The target is an FGGY family carbohydrate kinase from Actinomycetes, and the sequence shown may be only one domain of it.

Target sequence: MTAAVAAVDLGATSGRVILGHVGRGTLETTTIARFENAPLRLGDGLHGDIPGLYAAALRGLRDAFRAEPAIASIGVDSWAVDYGLLRDGRLLGLPFHYRDARTERGVGSAHARVPYPELFSRNGLQFLPFTTLYQLAAEPPEVLAIADTALLVPDLIAYWLTGRARAELTNASTTGLLNARTRRWDDELAARLGVPSAT

Starting binder, a minibinder of 83 residues: MSRAERLIARVAEIIARELGLDVEELENETAYLASDDPGSYAVITFRLGDNTLYAYVDGNRVWVWEVDDETDEVEEVTSQELN

Here is the predicted structure of the unmutated complex.
Amino acid sequence: MTAAVAAVDLGATSGRVILGHVGRGTLETTTIARFENAPLRLGDGLHGDIPGLYAAALRGLRDAFRAEPAIASIGVDSWAVDYGLLRDGRLLGLPFHYRDARTERGVGSAHARVPYPELFSRNGLQFLPFTTLYQLAAEPPEVLAIADTALLVPDLIAYWLTGRARAELTNASTTGLLNARTRRWDDELAARLGVPSAT
Amino acid sequence: MSRAERLIARVAEIIARELGLDVEELENETAYLASDDPGSYAVITFRLGDNTLYAYVDGNRVWVWEVDDETDEVEEVTSQELN
Repeated sequence: MTAAVAAVDLGATSGRVILGHVGRGTLETTTIARFENAPLRLGDGLHGDIPGLYAAALRGLRDAFRAEPAIASIGVDSWAVDYGLLRDGRLLGLPFHYRDARTERGVGSAHARVPYPELFSRNGLQFLPFTTLYQLAAEPPEVLAIADTALLVPDLIAYWLTGRARAELTNASTTGLLNARTRRWDDELAARLGVPSAT
Repeated sequence: MSRAERLIARVAEIIARELGLDVEELENETAYLASDDPGSYAVITFRLGDNTLYAYVDGNRVWVWEVDDETDEVEEVTSQELN
């Protein structure tokens, strides 16, 4: 007896849908779909083609269900740090890609408010300019004031698949907003950076 | 903590020990419990870099495999008692 599970794996340059059959002492996997992930240059910057990736993933999942109607669960994972902002379930623009130049403004803005040594003492992360906190620091204050939810890309995809938005970030340690000692969201840090609190 | 959260944590601890990792290096992707009954089977997956870990729990036993996402090669990590 085996259980069937499906996975959507969105990498930096490509995505896949994988069907796994797993049981006592046995695992078999089949790649159902492979597709490219190519960022889009738009008028305001470099963005992930998240709707396109969602459409490709959905087609792959439909094929997986045709091959195995008894799929028990679906998992979604993607490259880290990128997110969508939502208001009342509506996306407030196409998510920016982590390689977009806005991160330079975000680093500048963030470090003007909280010096890097203090950031490291709180979150334990080596400096990477594309970390979620720097991307959030580059958001216009008007957009942050409207947004009620931030979802990392895999959670945004899962929201579109299920109709349920989870308010919490799923890979909290990569955002830079998780306190390394308490393992909880650092609301004080978020407030100092002018970004939304996850609590 | 829910039964699912406790099971995920326990399986992650086993995997981390077997692979010589910190448990924080494992990212839980999915968890499916066949029922609310503690003895029913569960399927749990984790992300570890470019690899996917599959765990199958049935009764007090767990089987774990590691799949290299680029090559699709499968390697058994462990088969042991859960508790």

Everything below is computed, not measured: a model generates each complex, and the effect on binding is predicted by scoring the modelled interface.

The first candidate carries the mutation V43M, with the starting binder as the parent sequence. V43 sits on the binder's second strand, where its small nonpolar side chain rests against V5 and V22 of the target. Applied to the parent sequence, V43M is predicted to disfavor binding strongly, so V43 stays. The model finds no pose for M43 that can be trusted, so there are no new contacts to read. A plausible reason is size: methionine is longer than valine and may not fit the space between two target valines.

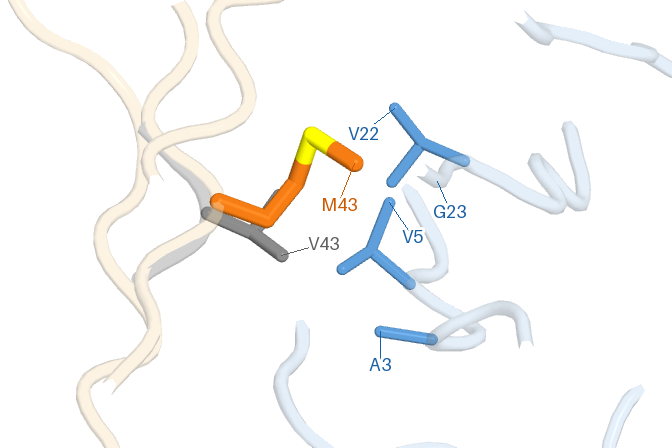
The V43M mutation laid onto the earlier design's pose, with the old side chain in gray, the new one in orange and target residues A3, V5, V22 and G23 in blue. These views use one predicted model apiece and draw its polar contacts as dashes; only those that persist from model to model count as bonds in the text.

The next candidate is Y54F, on the binder's third strand. Y54 lies against V5, L27 and T29 of the target, and the mutation removes only its hydroxyl group. Against the parent sequence, Y54F is predicted to leave the binder a better binder, and it is carried forward. F54 now rests on target V5, I18 and L27, an entirely nonpolar set, which probably suits a ring without a hydroxyl. The whole pose shifts too, however: binder R47 settles against target D9, and the backbone of binder D69 trades a hydrogen bond with target R16 for one with R34. The gain may not belong to the ring alone.

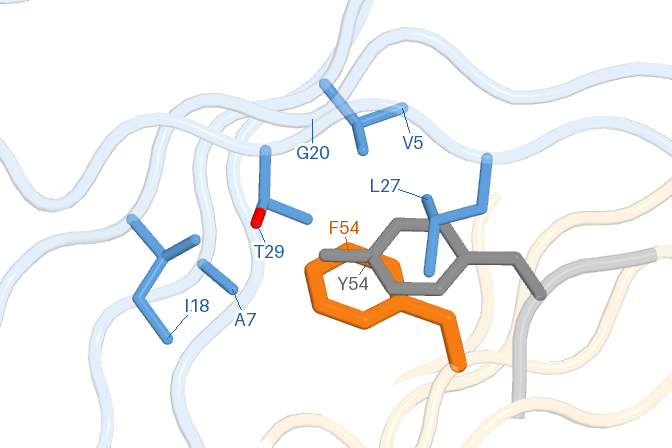
The Y54F mutation, with target residues V5, A7, I18, G20, L27 and T29.

F46H comes next, on the binder's second strand. F46 is at the margin of the interface, only just within reach of target D77. Probably, F46H leaves the binder holding the target just as tightly, as far as the model can tell, and the parent sequence keeps F46. H46 has no lasting contact with the target. Since the phenylalanine had little contact to lose, a neutral result is unsurprising. Elsewhere, binder N28 gains a hydrogen bond to the backbone of target S78, while F54 loses its contact with target I18.

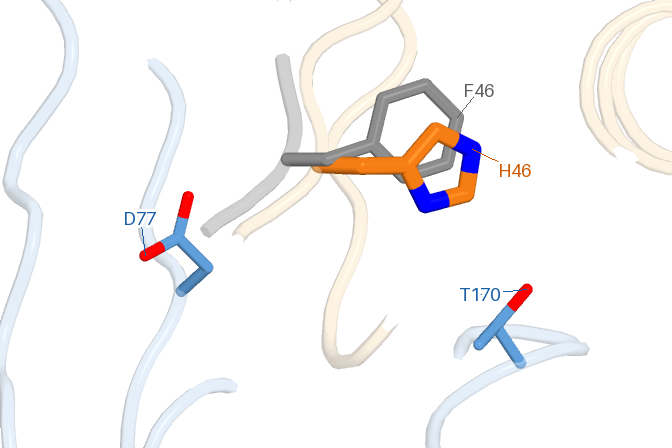
The F46H mutation, with target residues D77 and T170.

The following candidate, T52I, changes the third strand. In the parent sequence T52 hydrogen-bonds to target D9 and R16 and also rests on I18. Applied to the parent sequence, T52I is predicted to favor binding, and it is carried forward. The hydrogen bonds are gone, and I52 makes only light contact with A7, D9, R16, I18 and D77 of the target. The contacts alone do not explain the gain. Isoleucine's larger nonpolar surface may suit the neighborhood of A7 and I18, but other parts of the interface move as well: binder N28 reaches S78, E29 reaches T170, and D69 gives up a salt bridge with R34.

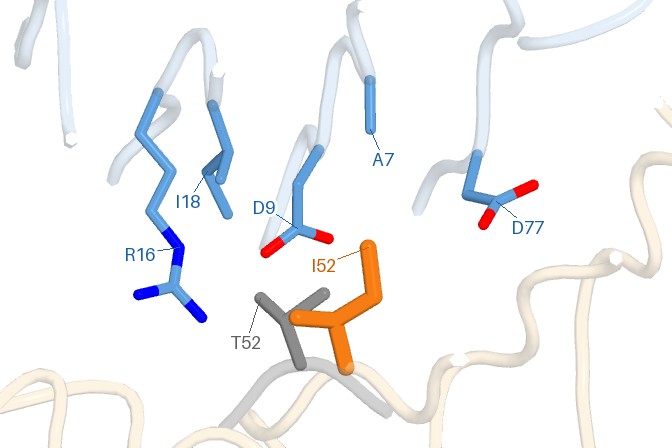
The T52I mutation, with target residues A7, D9, R16, I18 and D77.

D69Q is tried in a binder loop. D69 forms a salt bridge with target R16, and its backbone hydrogen-bonds to R16 and R34, but its negative charge also lies near that of target D9. Against the parent sequence, D69Q is predicted to leave an unchanged binder, so D69 stays. Q69 hydrogen-bonds to target S14, still rests on R16 and keeps the backbone bond to R34. Losing a salt bridge while also removing a repulsion from D9 may roughly cancel out.

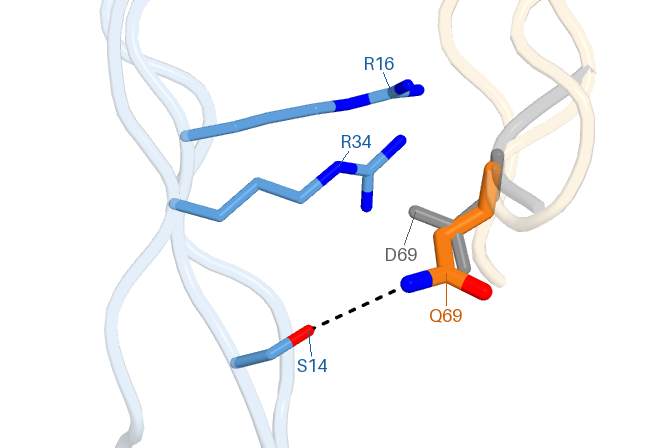
The D69Q mutation, with target residues S14, R16 and R34.

E29V alters another binder loop. E29 rests on target T170 and hydrogen-bonds to it. Probably, E29V leaves the binder binding the target less tightly, according to the prediction, and it is dropped. V29 turns instead to target G75, V76 and D77. Around it, binder N28 loses its hydrogen bond to the backbone of S78, and T30 loses one to the backbone of V76. The new nonpolar contact seems a poor exchange for those polar ones.

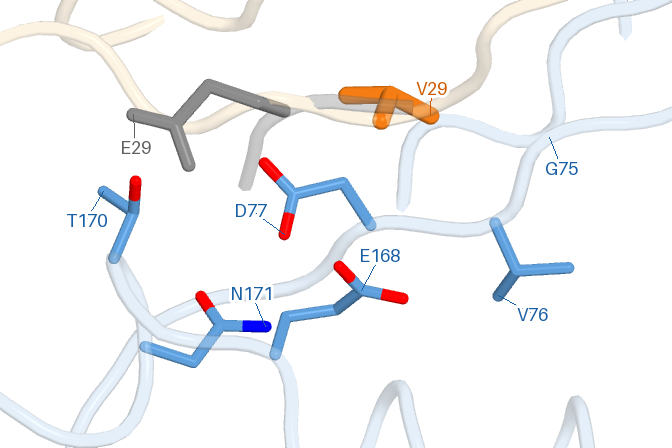
The E29V mutation, with target residues G75, V76, D77, E168, T170 and N171.

E29G tests the same position without any side chain. The parent sequence still has E29, with its hydrogen bond to target T170. Applied to the parent sequence, E29G is predicted to favor binding, and it is carried forward. G29 itself only grazes target E168, but the backbone of neighboring N28 now hydrogen-bonds to T170, binder E27 rests on A80, and L33 rests on A72. Loss of negative charge cannot be the whole reason, because valine removes it too. More likely, glycine's small size and flexibility let the loop settle against the target.

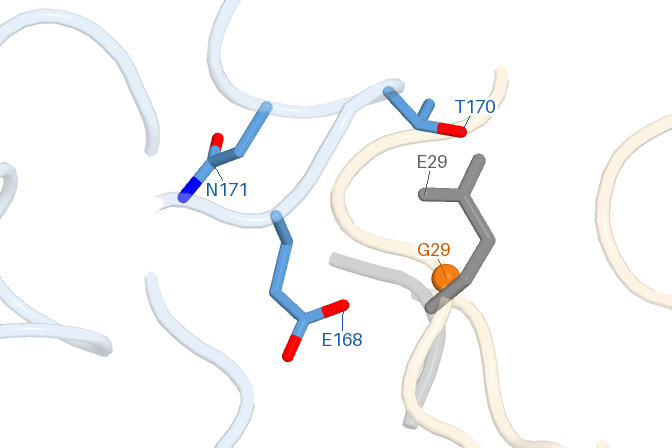
The E29G mutation, with target residues E168, T170 and N171.

D50T is a mutation in the loop between the binder's second and third strands. D50 has only slight contact with target D9 and R16. Against the parent sequence, D50T is predicted to leave the binder neither better nor worse, and D50 is retained. T50 has the same slight contact with the same two residues. A side chain this loosely engaged probably has little influence, whether charged or merely polar.

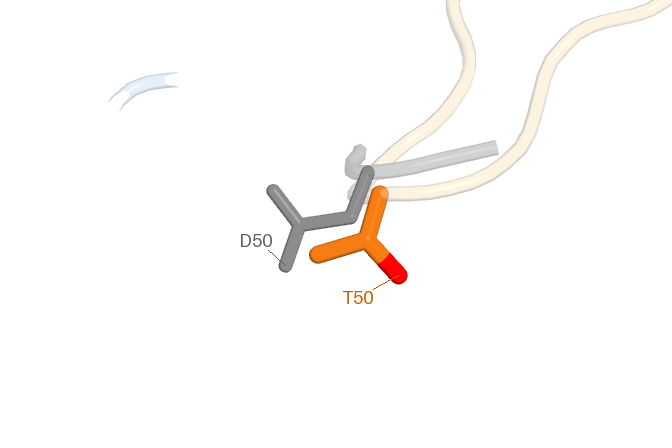
The D50T mutation, with no target residue close enough to be drawn.

V43P returns to the second strand, where V43 still lies against target V5 and V22. Probably, V43P leaves the binder binding the target far less tightly, in the model's estimate, and V43 stays again. P43 keeps V5 but loses V22, and the pose shifts. Binder T30 loses its hydrogen bonds to D77 and to the backbone of V76, and the backbone of N28 loses its bond to T170. Proline has no backbone N–H to offer and fits poorly within a strand, which may be why the disturbance spreads so far.

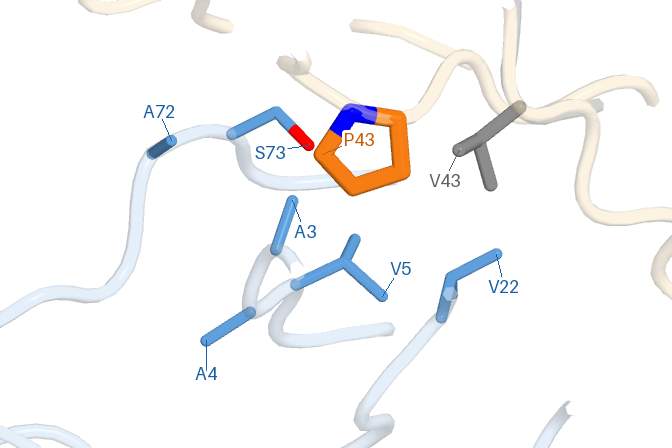
The V43P mutation, with target residues A3, A4, V5, V22, A72 and S73.

N28V changes the loop residue beside G29. N28 rests on target D77, its side chain hydrogen-bonds to the backbone of S78, and its own backbone hydrogen-bonds to T170. Applied to the parent sequence, N28V is predicted to disfavor binding, and it is not kept. V28 makes only faint contact with D77, and both hydrogen bonds disappear. Valine's side chain cannot form hydrogen bonds, so it cannot replace asparagine's link to S78. Binder T30 also loses its bond to D77.

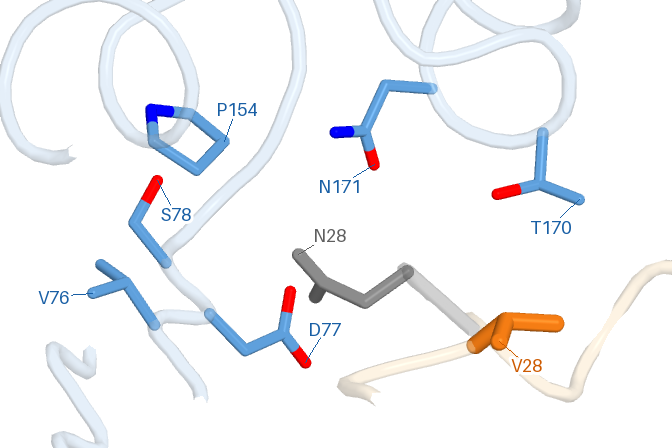
The N28V mutation, with target residues V76, D77, S78, P154, T170 and N171.

D69N revisits the loop position that faces the target's arginines. D69 has a salt bridge with R16 and a backbone hydrogen bond to R34, again with D9 nearby. Against the parent sequence, D69N is predicted to leave an unchanged binder, and the aspartate remains. N69 hydrogen-bonds to R16, rests against it, and keeps the backbone bond to R34. A neutral polar side chain apparently serves about as well as a charged one here.

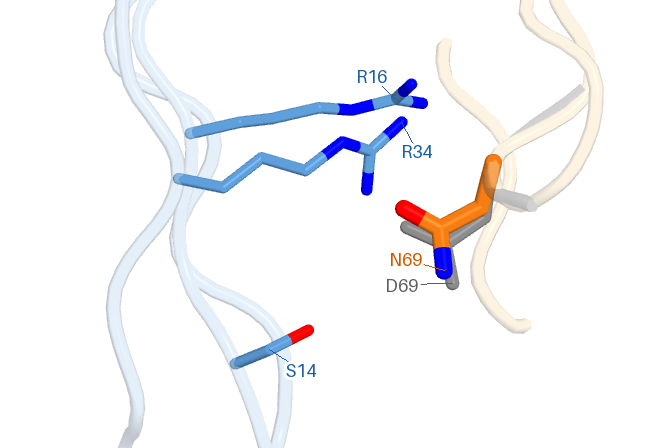
The D69N mutation, with target residues S14, R16 and R34.

D69E keeps the negative charge at that position but lengthens the side chain. The contacts at stake are the same: the salt bridge with target R16, the backbone bond to R34 and the uneasy closeness to D9. Probably, D69E leaves the binder binding just as tightly, by the model's ranking, and D69 stays. E69 moves its salt bridge to R34, hydrogen-bonds to S14 and still rests on R16. The longer acid finds different partners in the same polar patch, with no predicted net gain.

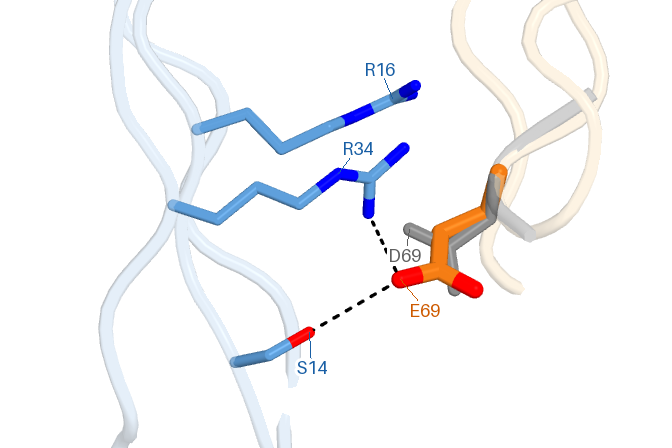
The D69E mutation, with target residues S14, R16 and R34.

Y41F removes a hydroxyl group in a binder loop, where Y41 rests on target A3. Applied to the parent sequence, Y41F is predicted to be binding-neutral, and the parent sequence is unchanged. F41 has no lasting contact with the target. The touch on A3 seems to contribute little, since losing it has no clear predicted cost.

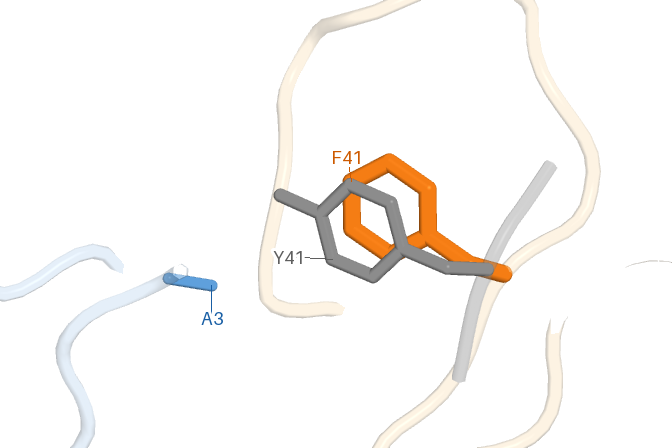
The Y41F mutation, with target residue A3.

D68S is placed at the end of the binder's fourth strand. The only contact D68 makes is a hydrogen bond from its backbone to target R16. Against the parent sequence, D68S is predicted to leave the binder about as good as before, and D68 is kept. S68 forms the same backbone bond. That fits a position where the backbone, rather than the side chain, meets the target.

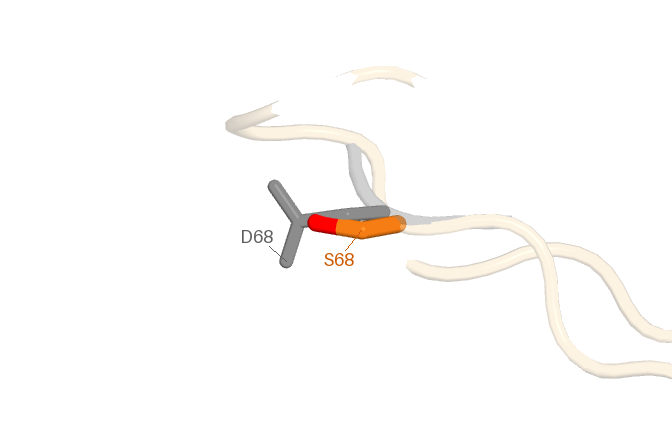
The D68S mutation, with no target residue close enough to be drawn.

D68A goes further and removes the polar group altogether, with the same backbone bond to target R16 in question. Probably, D68A leaves the binder binding just as tightly, again only by prediction, and it is not adopted. A68 keeps the backbone bond, and the backbone of binder V67 adds another to R16, though neighboring D69 loses its salt bridge there. Alanine and serine together suggest that the side chain at 68 matters little.

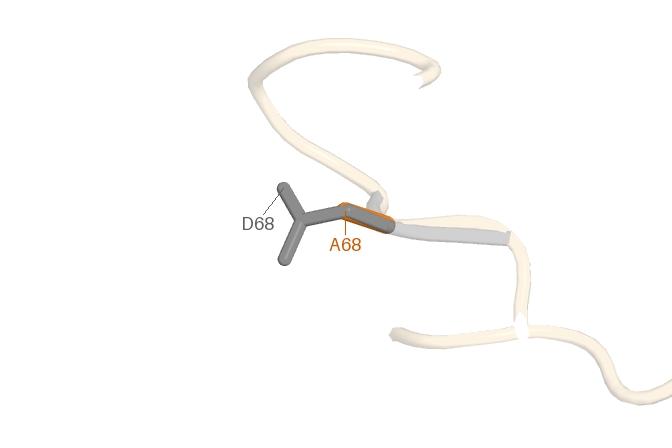
The D68A mutation, with no target residue close enough to be drawn.

T45E puts an acid on the binder's second strand, where T45 hydrogen-bonds to target D77. Applied to the parent sequence, T45E is predicted to disfavor binding strongly, and T45 stays. E45 sits close to D77, negative beside negative. Binder R47 gains a salt bridge with D77, but this does not make up the loss. Repulsion between the two acids is the likely reason, along with the lost hydrogen bond.

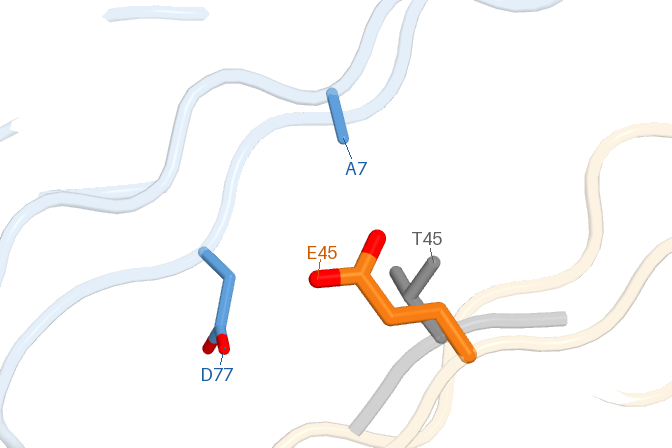
The T45E mutation, with target residues A7 and D77.

E27D shortens an acid in the loop ahead of the binder's first strand, where E27 rests on target A80. Against the parent sequence, E27D is predicted to leave an unchanged binder, and E27 remains. D27 has only light contact with S78 and A80, while distant binder residue E5 picks up a contact with L169. The charge is the same and the lost contact is small, which is consistent with a neutral result.

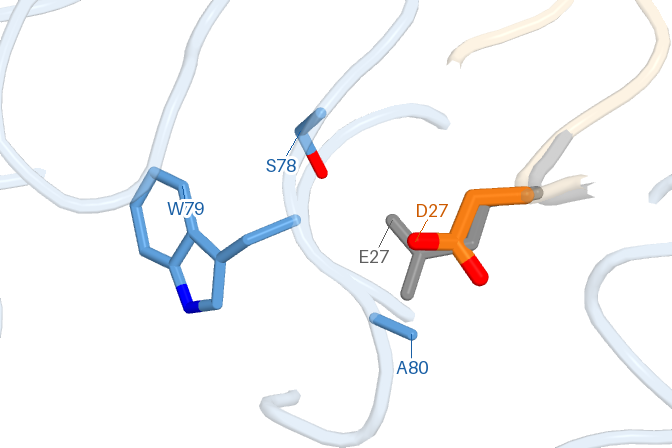
The E27D mutation, with target residues S78, W79 and A80.

D58S swaps an acid for a small polar residue on the binder's third strand. D58 rests on target R24 and forms a salt bridge with it. Probably, D58S leaves the binder binding the target just as tightly, as modelled, and the parent sequence keeps D58. S58 replaces the salt bridge with a hydrogen bond to R24. Some polar contact with the arginine survives, which may be enough here.

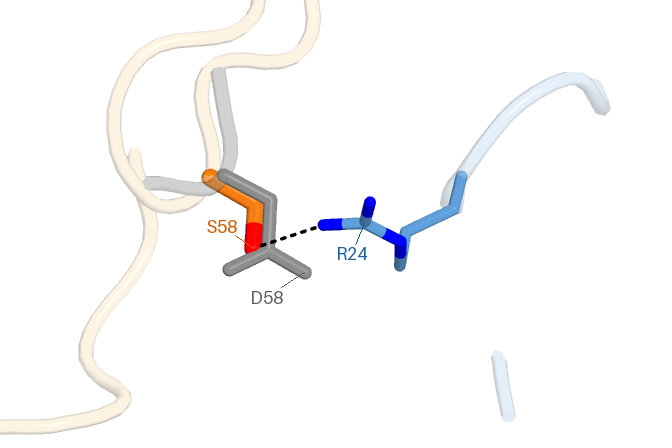
The D58S mutation, with target residue R24.

The best design overall is therefore the starting binder with Y54F, T52I and E29G. It is predicted to bind far better than the start, and its modelled interface is a confident one.

Final binder: MSRAERLIARVAEIIARELGLDVEELENGTAYLASDDPGSYAVITFRLGDNILFAYVDGNRVWVWEVDDETDEVEEVTSQELN

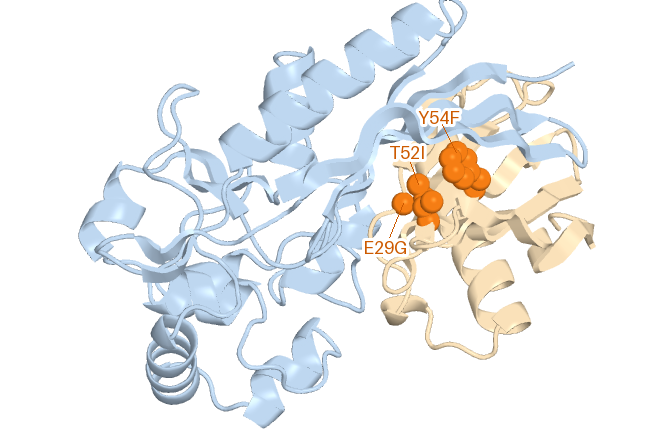
The whole final complex, with the target in pale blue, the binder in pale orange, and the side chains that differ from the start as orange spheres.

What this target wants, as far as the predictions go, is a nonpolar center with polar contacts around it. At 43, they favor a compact valine against target V5 and V22; both the longer methionine and the strand-breaking proline look very costly. At 54, they favor a phenylalanine facing nonpolar target residues, and at 52 an isoleucine, although the reasons are less certain because other contacts move in both cases.

Near target D77, the predictions favor a side chain that can hydrogen-bond without bringing negative charge, as T45 does, and they warn against an acid there. In the loop, they favor asparagine at 28, bonded to the backbone of S78, followed by glycine at 29. Valine looks worse at either position, so more nonpolar contact is not automatically better.

Other positions are forgiving. Beside target R16 and R34, position 69 accepts aspartate, glutamate, asparagine or glutamine with little predicted difference, and 68 seems to need only its backbone. Aspartate or serine will do at 58, opposite R24. Binder R47, W63 and W65 also make substantial modelled contacts, with D9, R24 and L27 among others, but no mutation tests them, so their importance remains a reasonable guess.